Biochemist: The target is an ASCH domain-containing protein from Piscirickettsiaceae, possibly just one domain of it, and the binder is a nanobody.

Target: MKALIIKQPWVDLILSGKKTWEMRSRPTNIRGRIGIIEQGTGLIVGEVKVSYSMPFEANELSSSFYYRNHRIKDIDVLKKYRHAWVFEDAKRYEKPIPYKHPQGAVVWVNIGEPACDSARIKGQQP

Starting nanobody: DVQLVESGGGLVQPGGSLRLSCAASESIYRKYHLAWYRQGPGEQRELVAVIFIHGQTNYADSVKGRFTISRDNAKNMVYLLMSNLRPEDTAVYYCNRNSRYPWGQGTQVTVSS

Co-folded model of the target and the binder:
């Protein structure tokens, strides 16, 4: 499973379902479930389904009509980041999952297999 | 270049229904967002409804629940089904990819007693 590193306040907006478009400078071919890493925490805090990637013109994105999807007020950001990565079925984890941050990773982290509740290794003692 | 032609406007009584058509000169499947805009007398053109490349839709609050945008990829058509029409829906309606492309002639919708 891949996970995407995201800053607050965007993490909360994405995982609540209020922000369904992650605006980026490039399209993505990634589809299906991805993890959401809250930048600076060392934790995977939830997951979303990536359903699509689609381009926009900057003058479209500044309308209140599209604000409901991207939640970005800064027009200069919208002039540069005109690809919407469409998120669906956002889920916040009740227990965030620690991950090992690869050296140099800034956007994507490969977590390997999809996250499940970690199997606890029971000791033989109490 | 895709050419988009609006049709289906007319005079209708309040509470009535009307279906607008947007005919595309080429396939629209997975190529563009297509949207309906409208411009009332003395007003700025406003976005009414959009159907995105992936098939999801957005609506202006003023028309949500009354208007339905849809597309027929086999016929290269986009439709706007307008129900429970009000005098304030009176406008010239335009179909376009987005506002940087040339506007067509539009189709007049008049809601009057």
């Amino acid at each position: 499973m891949k996970a995407l590193i995201i800053k607050q306040p965007w993490v909360d907006l994405i995982l609540s379902g209020k922000k369904t478009w992650e605006m980026r400078s490039r399209p993505t071919n990634i589809r299906g479930r991805i993890g959401i890493i809250e930048q600076g925490t060392g934790l995977i805090v939830g997951e979303v389904k990536v359903s699509y990637s689609m381009p926009f013109e900057a003058n479209e994105l500044s309308s209140s009509f599209y604000y409901r999807n991207h939640r970005i007020k800064d027009i200069d950001v919208l002039k540069k980041y005109r690809h919407a990565w469409v998120f669906e079925d956002a889920k916040r984890y009740e227990k965030p999952i620690p991950y090992k941050h690869p050296q140099g990773a800034v956007v994507w982290v490969n977590i390997g297999e999809p996250a499940c509740d970690s199997a606890r290794i029971k000791g033989q003692q109490p | 270049d895709v050419q988009l032609v609006e049709s289906g406007g007319g005079l209708v009584q309040p509470g009535g229904s009307l279906r607008l058509s947007c005919a595309a000169s080429e396939s629209i499947y997975r190529k563009y967002h297509l949207a309906w805009y409208r411009q009332g007398p003395g007003e700025q053109r406003e976005l009414v409804a959009v159907i995105f490349i992936h098939g999801q839709t957005n609506y202006a609050d003023s028309v949500k629940g009354r208007f339905t945008i849809s597309r027929d990829n086999a016929k290269n058509m986009v439709y706007l089904l307008m129900s429970n029409l009000r005098p304030e829906d009176t406008a010239v309606y335009y179909c376009n990819r987005n506002s940087r492309y040339p506007w067509g002639q539009g189709t007049q919708v008049t809601v009057s007693s």

Where is the site?

Structural biologist: It spans the target's strand residues Trp21, Tyr52, Met54, Pro55, Val86 and Glu88, loop residues Phe56, Glu57, Phe65 and Tyr66, and helical Asn59, Glu60, Arg68 and Asn69. Numbering is sequential along each chain, with no antibody scheme. Every structure and outcome here comes from prediction, and none from measurement.

Biochemist: What does H33Q, in CDR1, do?

Structural biologist: It is predicted to diminish binding. The binder's His33 lies against target Met54 and Phe56 and hydrogen-bonds to the Pro55 backbone. Glutamine keeps the bond and Phe56 but loses Met54, suggesting that the flat ring covers this surface better.

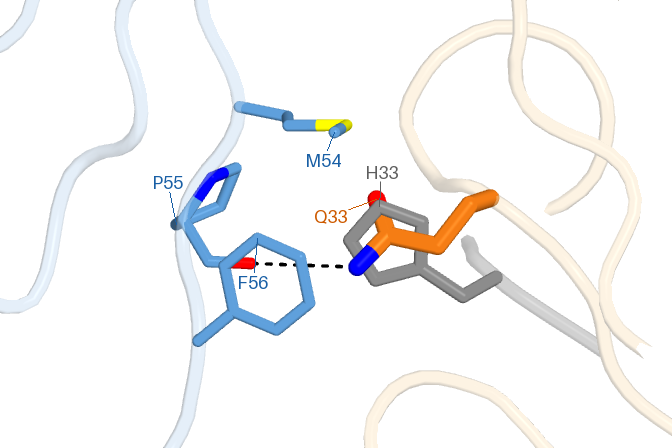
H33Q near target Met54, Pro55 and Phe56, with the old side chain gray, the new one orange and target residues blue. Throughout, dashed lines are the polar contacts of just the one model drawn; the discussion ignores those that don't recur across predictions.

Biochemist: And Q56Y, in CDR2?

Structural biologist: Predicted binding diminishes. The binder's Gln56 hydrogen-bonds to target Glu88, which tyrosine only grazes. CDR3 also loses contacts with target Asn59 and Glu60, so the larger ring may shift the whole binder.

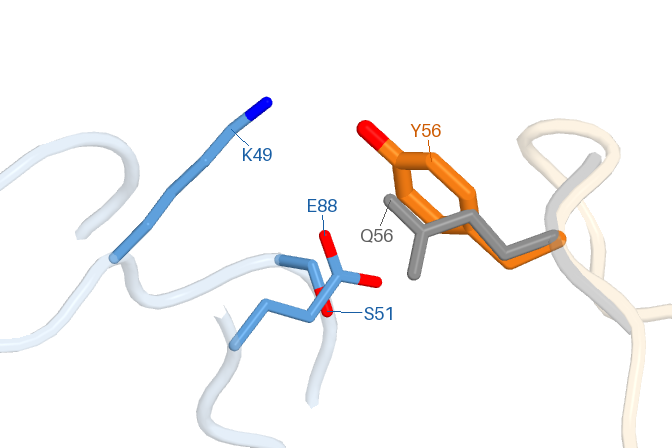
Q56Y near target Lys49, Ser51 and Glu88, with the old binder overlaid on the new pose.

Biochemist: What about F52L+Y59F, both in CDR2?

Structural biologist: This pair is predicted to boost binding and becomes the baseline. Binder Leu52 touches target Trp21, Met54, Phe56 and Tyr66 as phenylalanine did, so an aliphatic side chain can serve this hydrophobic patch. Binder Phe59 loses the backbone hydrogen bond to target Arg68, while binder Asn98 gains a bond to target Asn59. Neither mutation can be credited alone.

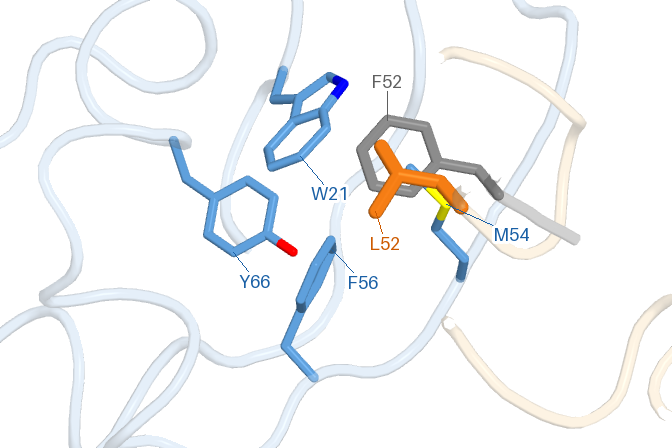
F52L among target Trp21, Met54, Phe56 and Tyr66.

Biochemist: How does H33R+N98R, spanning CDR1 and CDR3, compare?

Structural biologist: It is expected to diminish binding. Binder Arg33 forms a salt bridge with target Glu60, and Arg98 trades asparagine's hydrogen bonds for a salt bridge with target Glu57. But binder positions 33 and 54 lose target Met54, and binder Leu52 loses Phe56 and Tyr66. The charge pairs apparently cannot repay that packing.

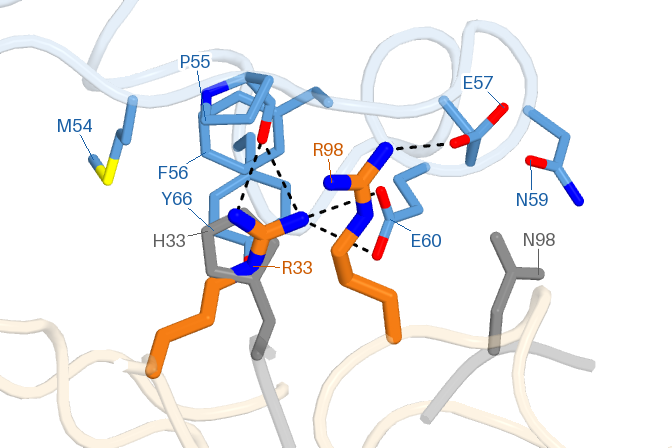
H33R+N98R near target Met54, Pro55, Phe56, Glu57, Asn59, Glu60 and Tyr66.

Biochemist: And H33R alone?

Structural biologist: That is predicted to diminish binding sharply. Binder Arg33 again reaches target Glu60 but gives up Met54, and binder Leu52 again leaves target Phe56 and Tyr66. Arginine here seems to disturb neighboring packing, and N98R may have softened the loss in the pair.

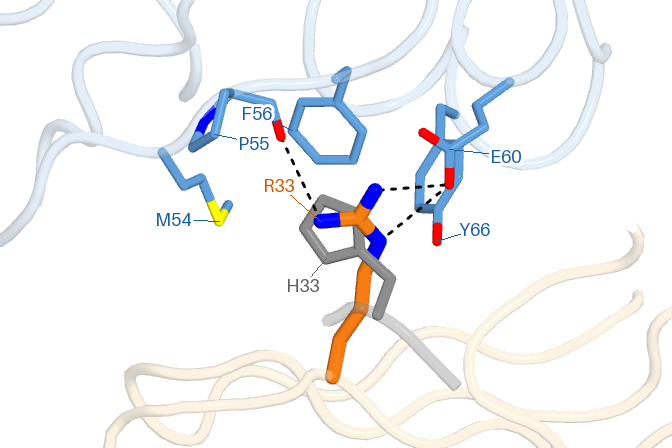
H33R beside target Met54, Pro55, Phe56, Glu60 and Tyr66.

Biochemist: What happens with H33Q+Y101D?

Structural biologist: Binding diminishes in the prediction. Binder Gln33 again misses target Met54. In CDR3, Tyr101 hydrogen-bonds to target Glu57, whereas aspartate finds no lasting partner, perhaps being too short and like-charged. Either mutation could contribute.

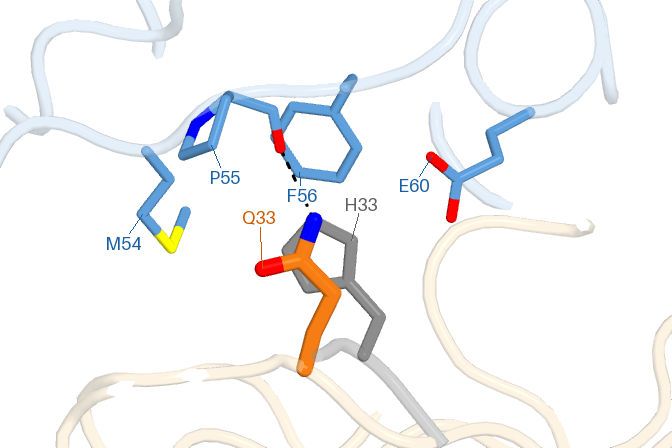
H33Q beside target Met54, Pro55, Phe56 and Glu60.

Biochemist: How about V50Y+N98D?

Structural biologist: The variant is predicted to diminish binding greatly, and cannot be placed reliably on the target. In the baseline, CDR2's Val50 meets target Phe65 and Tyr66, where tyrosine may be too bulky. Binder Asp98 would bring negative charge near target Glu57 and Glu60. Both explanations are conjecture.

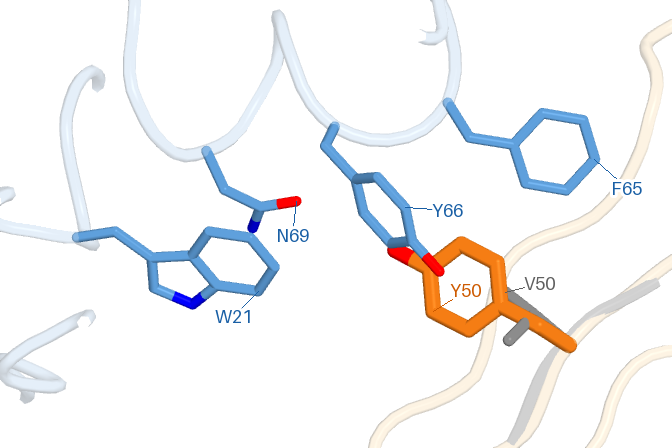
V50Y near target Trp21, Phe65, Tyr66 and Asn69, with the variant overlaid on the earlier design's pose.

Biochemist: What does N58Q do in CDR2?

Structural biologist: It is predicted to boost binding, and joins F52L+Y59F in the baseline. Like asparagine, binder Gln58 rests against target Phe65 and hydrogen-bonds to its backbone, but it also bonds to Asn69. The extra methylene plausibly lets the amide reach both, although binder Asn98 loses its bonds to target Glu57 and Asn59.

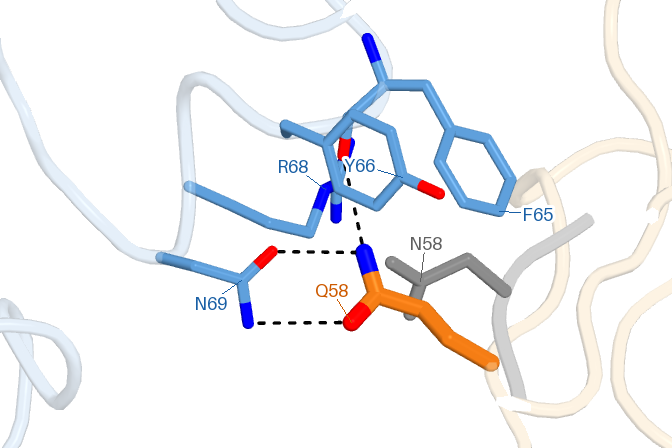
N58Q beside target Phe65, Tyr66, Arg68 and Asn69.

Biochemist: And Q58N+S99L?

Structural biologist: Together they diminish predicted binding. Binder Asn58 still touches target Phe65 but lacks glutamine's hydrogen bonds. In CDR3, Leu99 leans on target Asn59 and Glu60, which serine only brushed, but this apparently fails to offset the shorter amide.

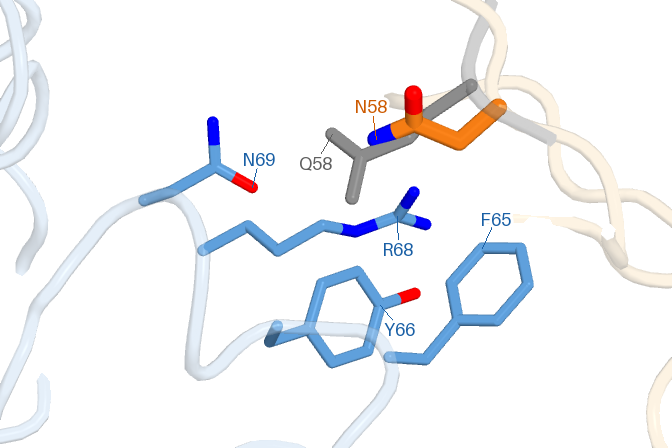
Q58N beside target Phe65, Tyr66, Arg68 and Asn69.

Biochemist: What comes of H33F+V50T?

Structural biologist: Computed binding diminishes steeply. Binder Phe33 keeps target Phe56 but loses Met54 and, having no polar side-chain atom, the Pro55 bond. Binder Thr50 retains target Phe65 and adds a hydrogen bond to Tyr66. A ring alone may not suffice at position 33, though threonine could share the blame.

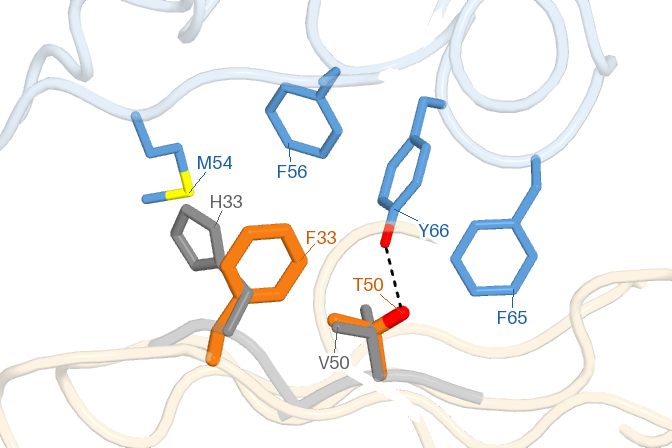
H33F+V50T near target Met54, Phe56, Phe65 and Tyr66, with the old binder overlaid on the new pose.

Biochemist: What about H33R now that the binder has Gln58?

Structural biologist: It is still predicted to diminish binding, though less severely. As before, binder Arg33 pairs with target Glu60 and loses histidine's contact with Met54, while binder Leu52 slips off target Phe56.

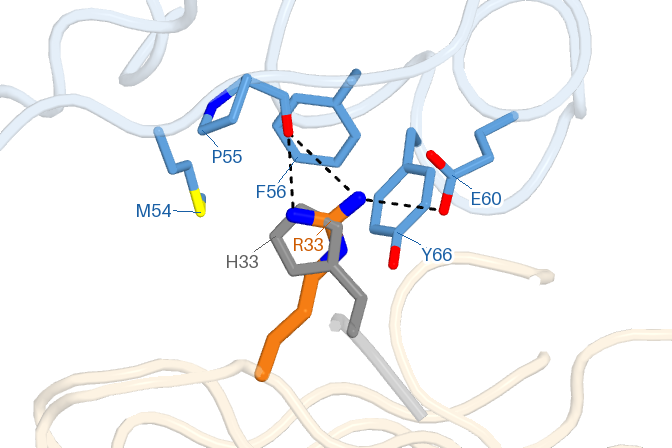
H33R near target Met54, Pro55, Phe56, Glu60 and Tyr66.

Biochemist: And I53R+N98K, in CDR2 and CDR3?

Structural biologist: They are expected to diminish binding markedly. Binder Arg53 keeps isoleucine's contact with target Pro55 and adds Tyr52, while binder Lys98 touches target Glu60 without a salt bridge. Farther away, binder Gln58 loses its bond to the target's Phe65 backbone, and framework Leu47 and Ala60 lose Tyr66 and Phe65, respectively. That edge of the interface seems to loosen.

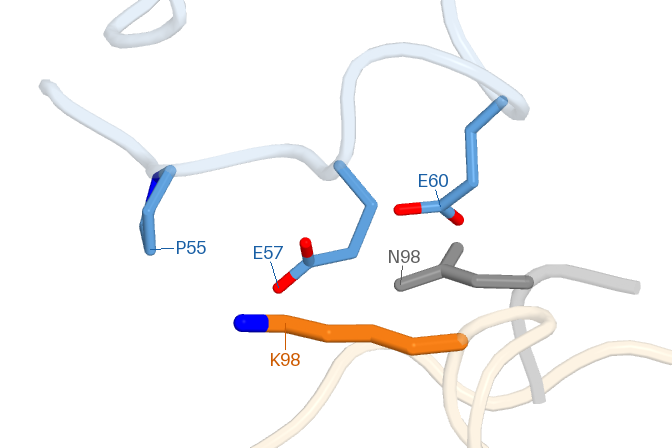
N98K near target Pro55, Glu57 and Glu60.

Biochemist: How does R100K, in CDR3, fare?

Structural biologist: Predicted binding is essentially unchanged, and the baseline stays. The binder's Arg100 has no persistent target contact there, and lysine merely skims target Glu57 and Asn59, consistent with a peripheral position.

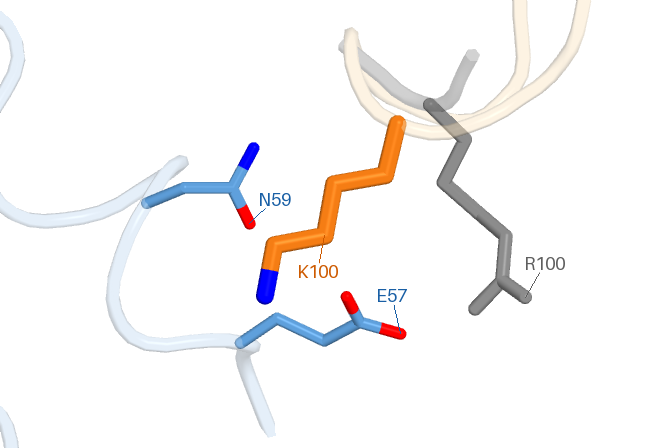
R100K near target Glu57 and Asn59.

Biochemist: What about H33I+Q58L?

Structural biologist: This variant is predicted to diminish binding substantially. Binder Ile33 keeps only target Phe56. Binder Leu58 meets target Trp21, Phe65 and Tyr66 but cannot make glutamine's hydrogen bonds. Both positions lose polar anchors, which the added hydrophobic contact apparently cannot replace.

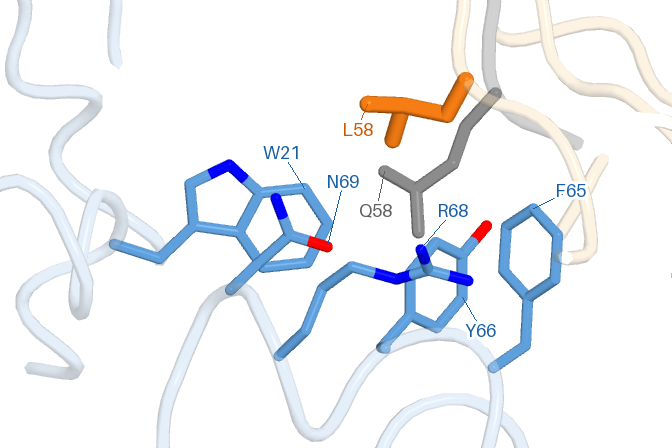
Q58L among target Trp21, Phe65, Tyr66, Arg68 and Asn69.

Biochemist: And L52G+S99R?

Structural biologist: Predicted binding diminishes drastically, with no dependable binding geometry. Glycine removes the binder side chain that meets target Trp21, Met54 and Phe56, a plausible cause. The effect of replacing binder Ser99 with a bulky arginine cannot be separated from that.

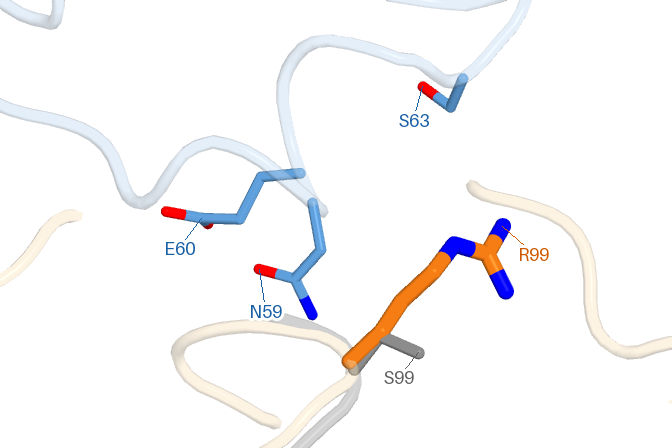
S99R near target Asn59, Glu60 and Ser63.

Biochemist: What does V50I+N98V give?

Structural biologist: The pair is predicted to diminish binding. Binder Ile50 and Val98 keep their old partners, target Phe65 and Glu60, and both add Tyr66. However, binder Leu47 loses that tyrosine, Leu52 loses target Phe56, and Gln58 loses its bond to the Phe65 backbone. The new contacts may displace more useful ones.

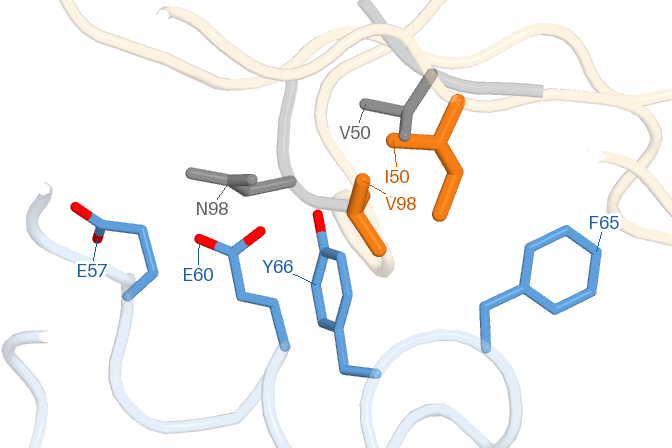
V50I+N98V near target Glu57, Glu60, Phe65 and Tyr66.

Biochemist: And H54Y, in CDR2?

Structural biologist: It diminishes binding in the model. Histidine and tyrosine at this binder position both lie against target Tyr52 and Met54, so the contacts leave the difference unexplained.

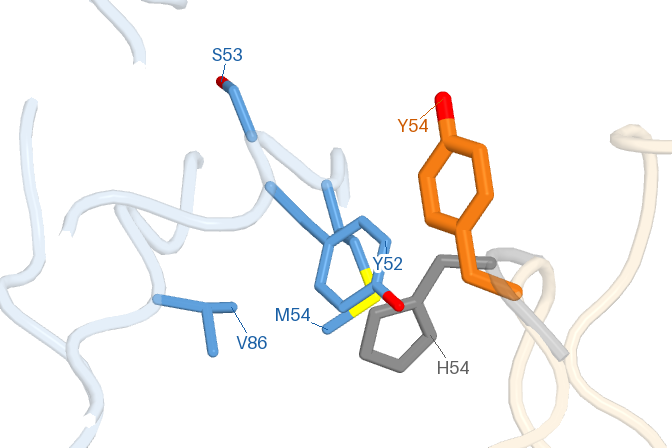
H54Y beside target Tyr52, Ser53, Met54 and Val86.

Biochemist: How about L52R+F59R?

Structural biologist: These mutations are expected to diminish binding heavily, and no trustworthy pose emerges. Binder Arg52 would put a charge into the hydrophobic patch leucine occupies. Binder Arg59 replaces a ring that only brushes target Phe65, and might repel nearby Arg68. Either could be responsible.

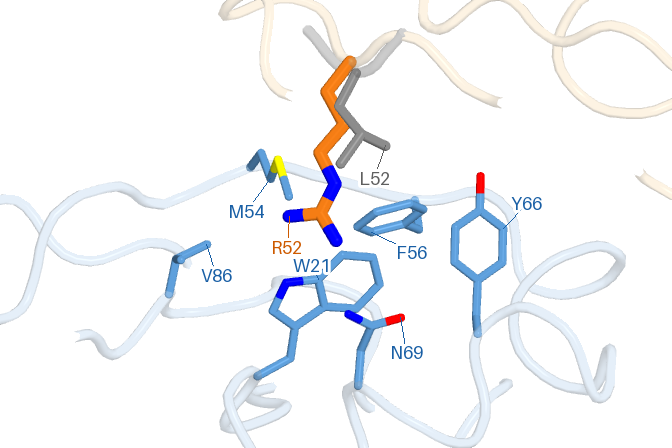
L52R near target Trp21, Met54, Phe56, Tyr66, Asn69 and Val86, with the variant overlaid on the earlier design's pose.

Biochemist: Which design comes out best overall?

Structural biologist: The one carrying F52L+N58Q+Y59F. It is predicted to bind far better than the starting nanobody, with moderate confidence in its interface.

Final sequence: DVQLVESGGGLVQPGGSLRLSCAASESIYRKYHLAWYRQGPGEQRELVAVILIHGQTQFADSVKGRFTISRDNAKNMVYLLMSNLRPEDTAVYYCNRNSRYPWGQGTQVTVSS

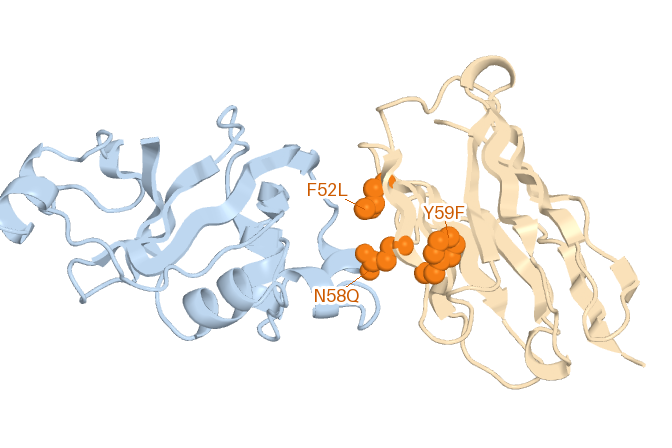
The final complex, with the target pale blue, the binder pale orange and side chains that differ from the start as orange spheres.

Biochemist: So what does this target want from a binder?

Structural biologist: The predictions favor hydrophobic packing secured by well-placed hydrogen bonds. Binder position 33 prefers histidine, which both covers target Met54 and Phe56 and bonds to the Pro55 backbone. Position 52 suits a hydrophobic side chain such as leucine against target Trp21, Met54 and Phe56. Position 58 prefers glutamine, long enough to bond to both the target's Phe65 backbone and Asn69.

Around these, the favored binder keeps Leu47, Val50 and Ala60 against target Phe65, Ile53 against Pro55, and His54 against Tyr52 and Met54. Its Asp61 forms a salt bridge with target Arg68, and its Asn98 touches Glu60.

The predictions argue against arginine at binder position 33, despite its salt bridge, and against tyrosine at 54 or 56. Less certainly, since these came in pairs, they discourage glycine or arginine at 52, bulk at 50, charge at 98, and purely hydrophobic side chains at 33 and 58.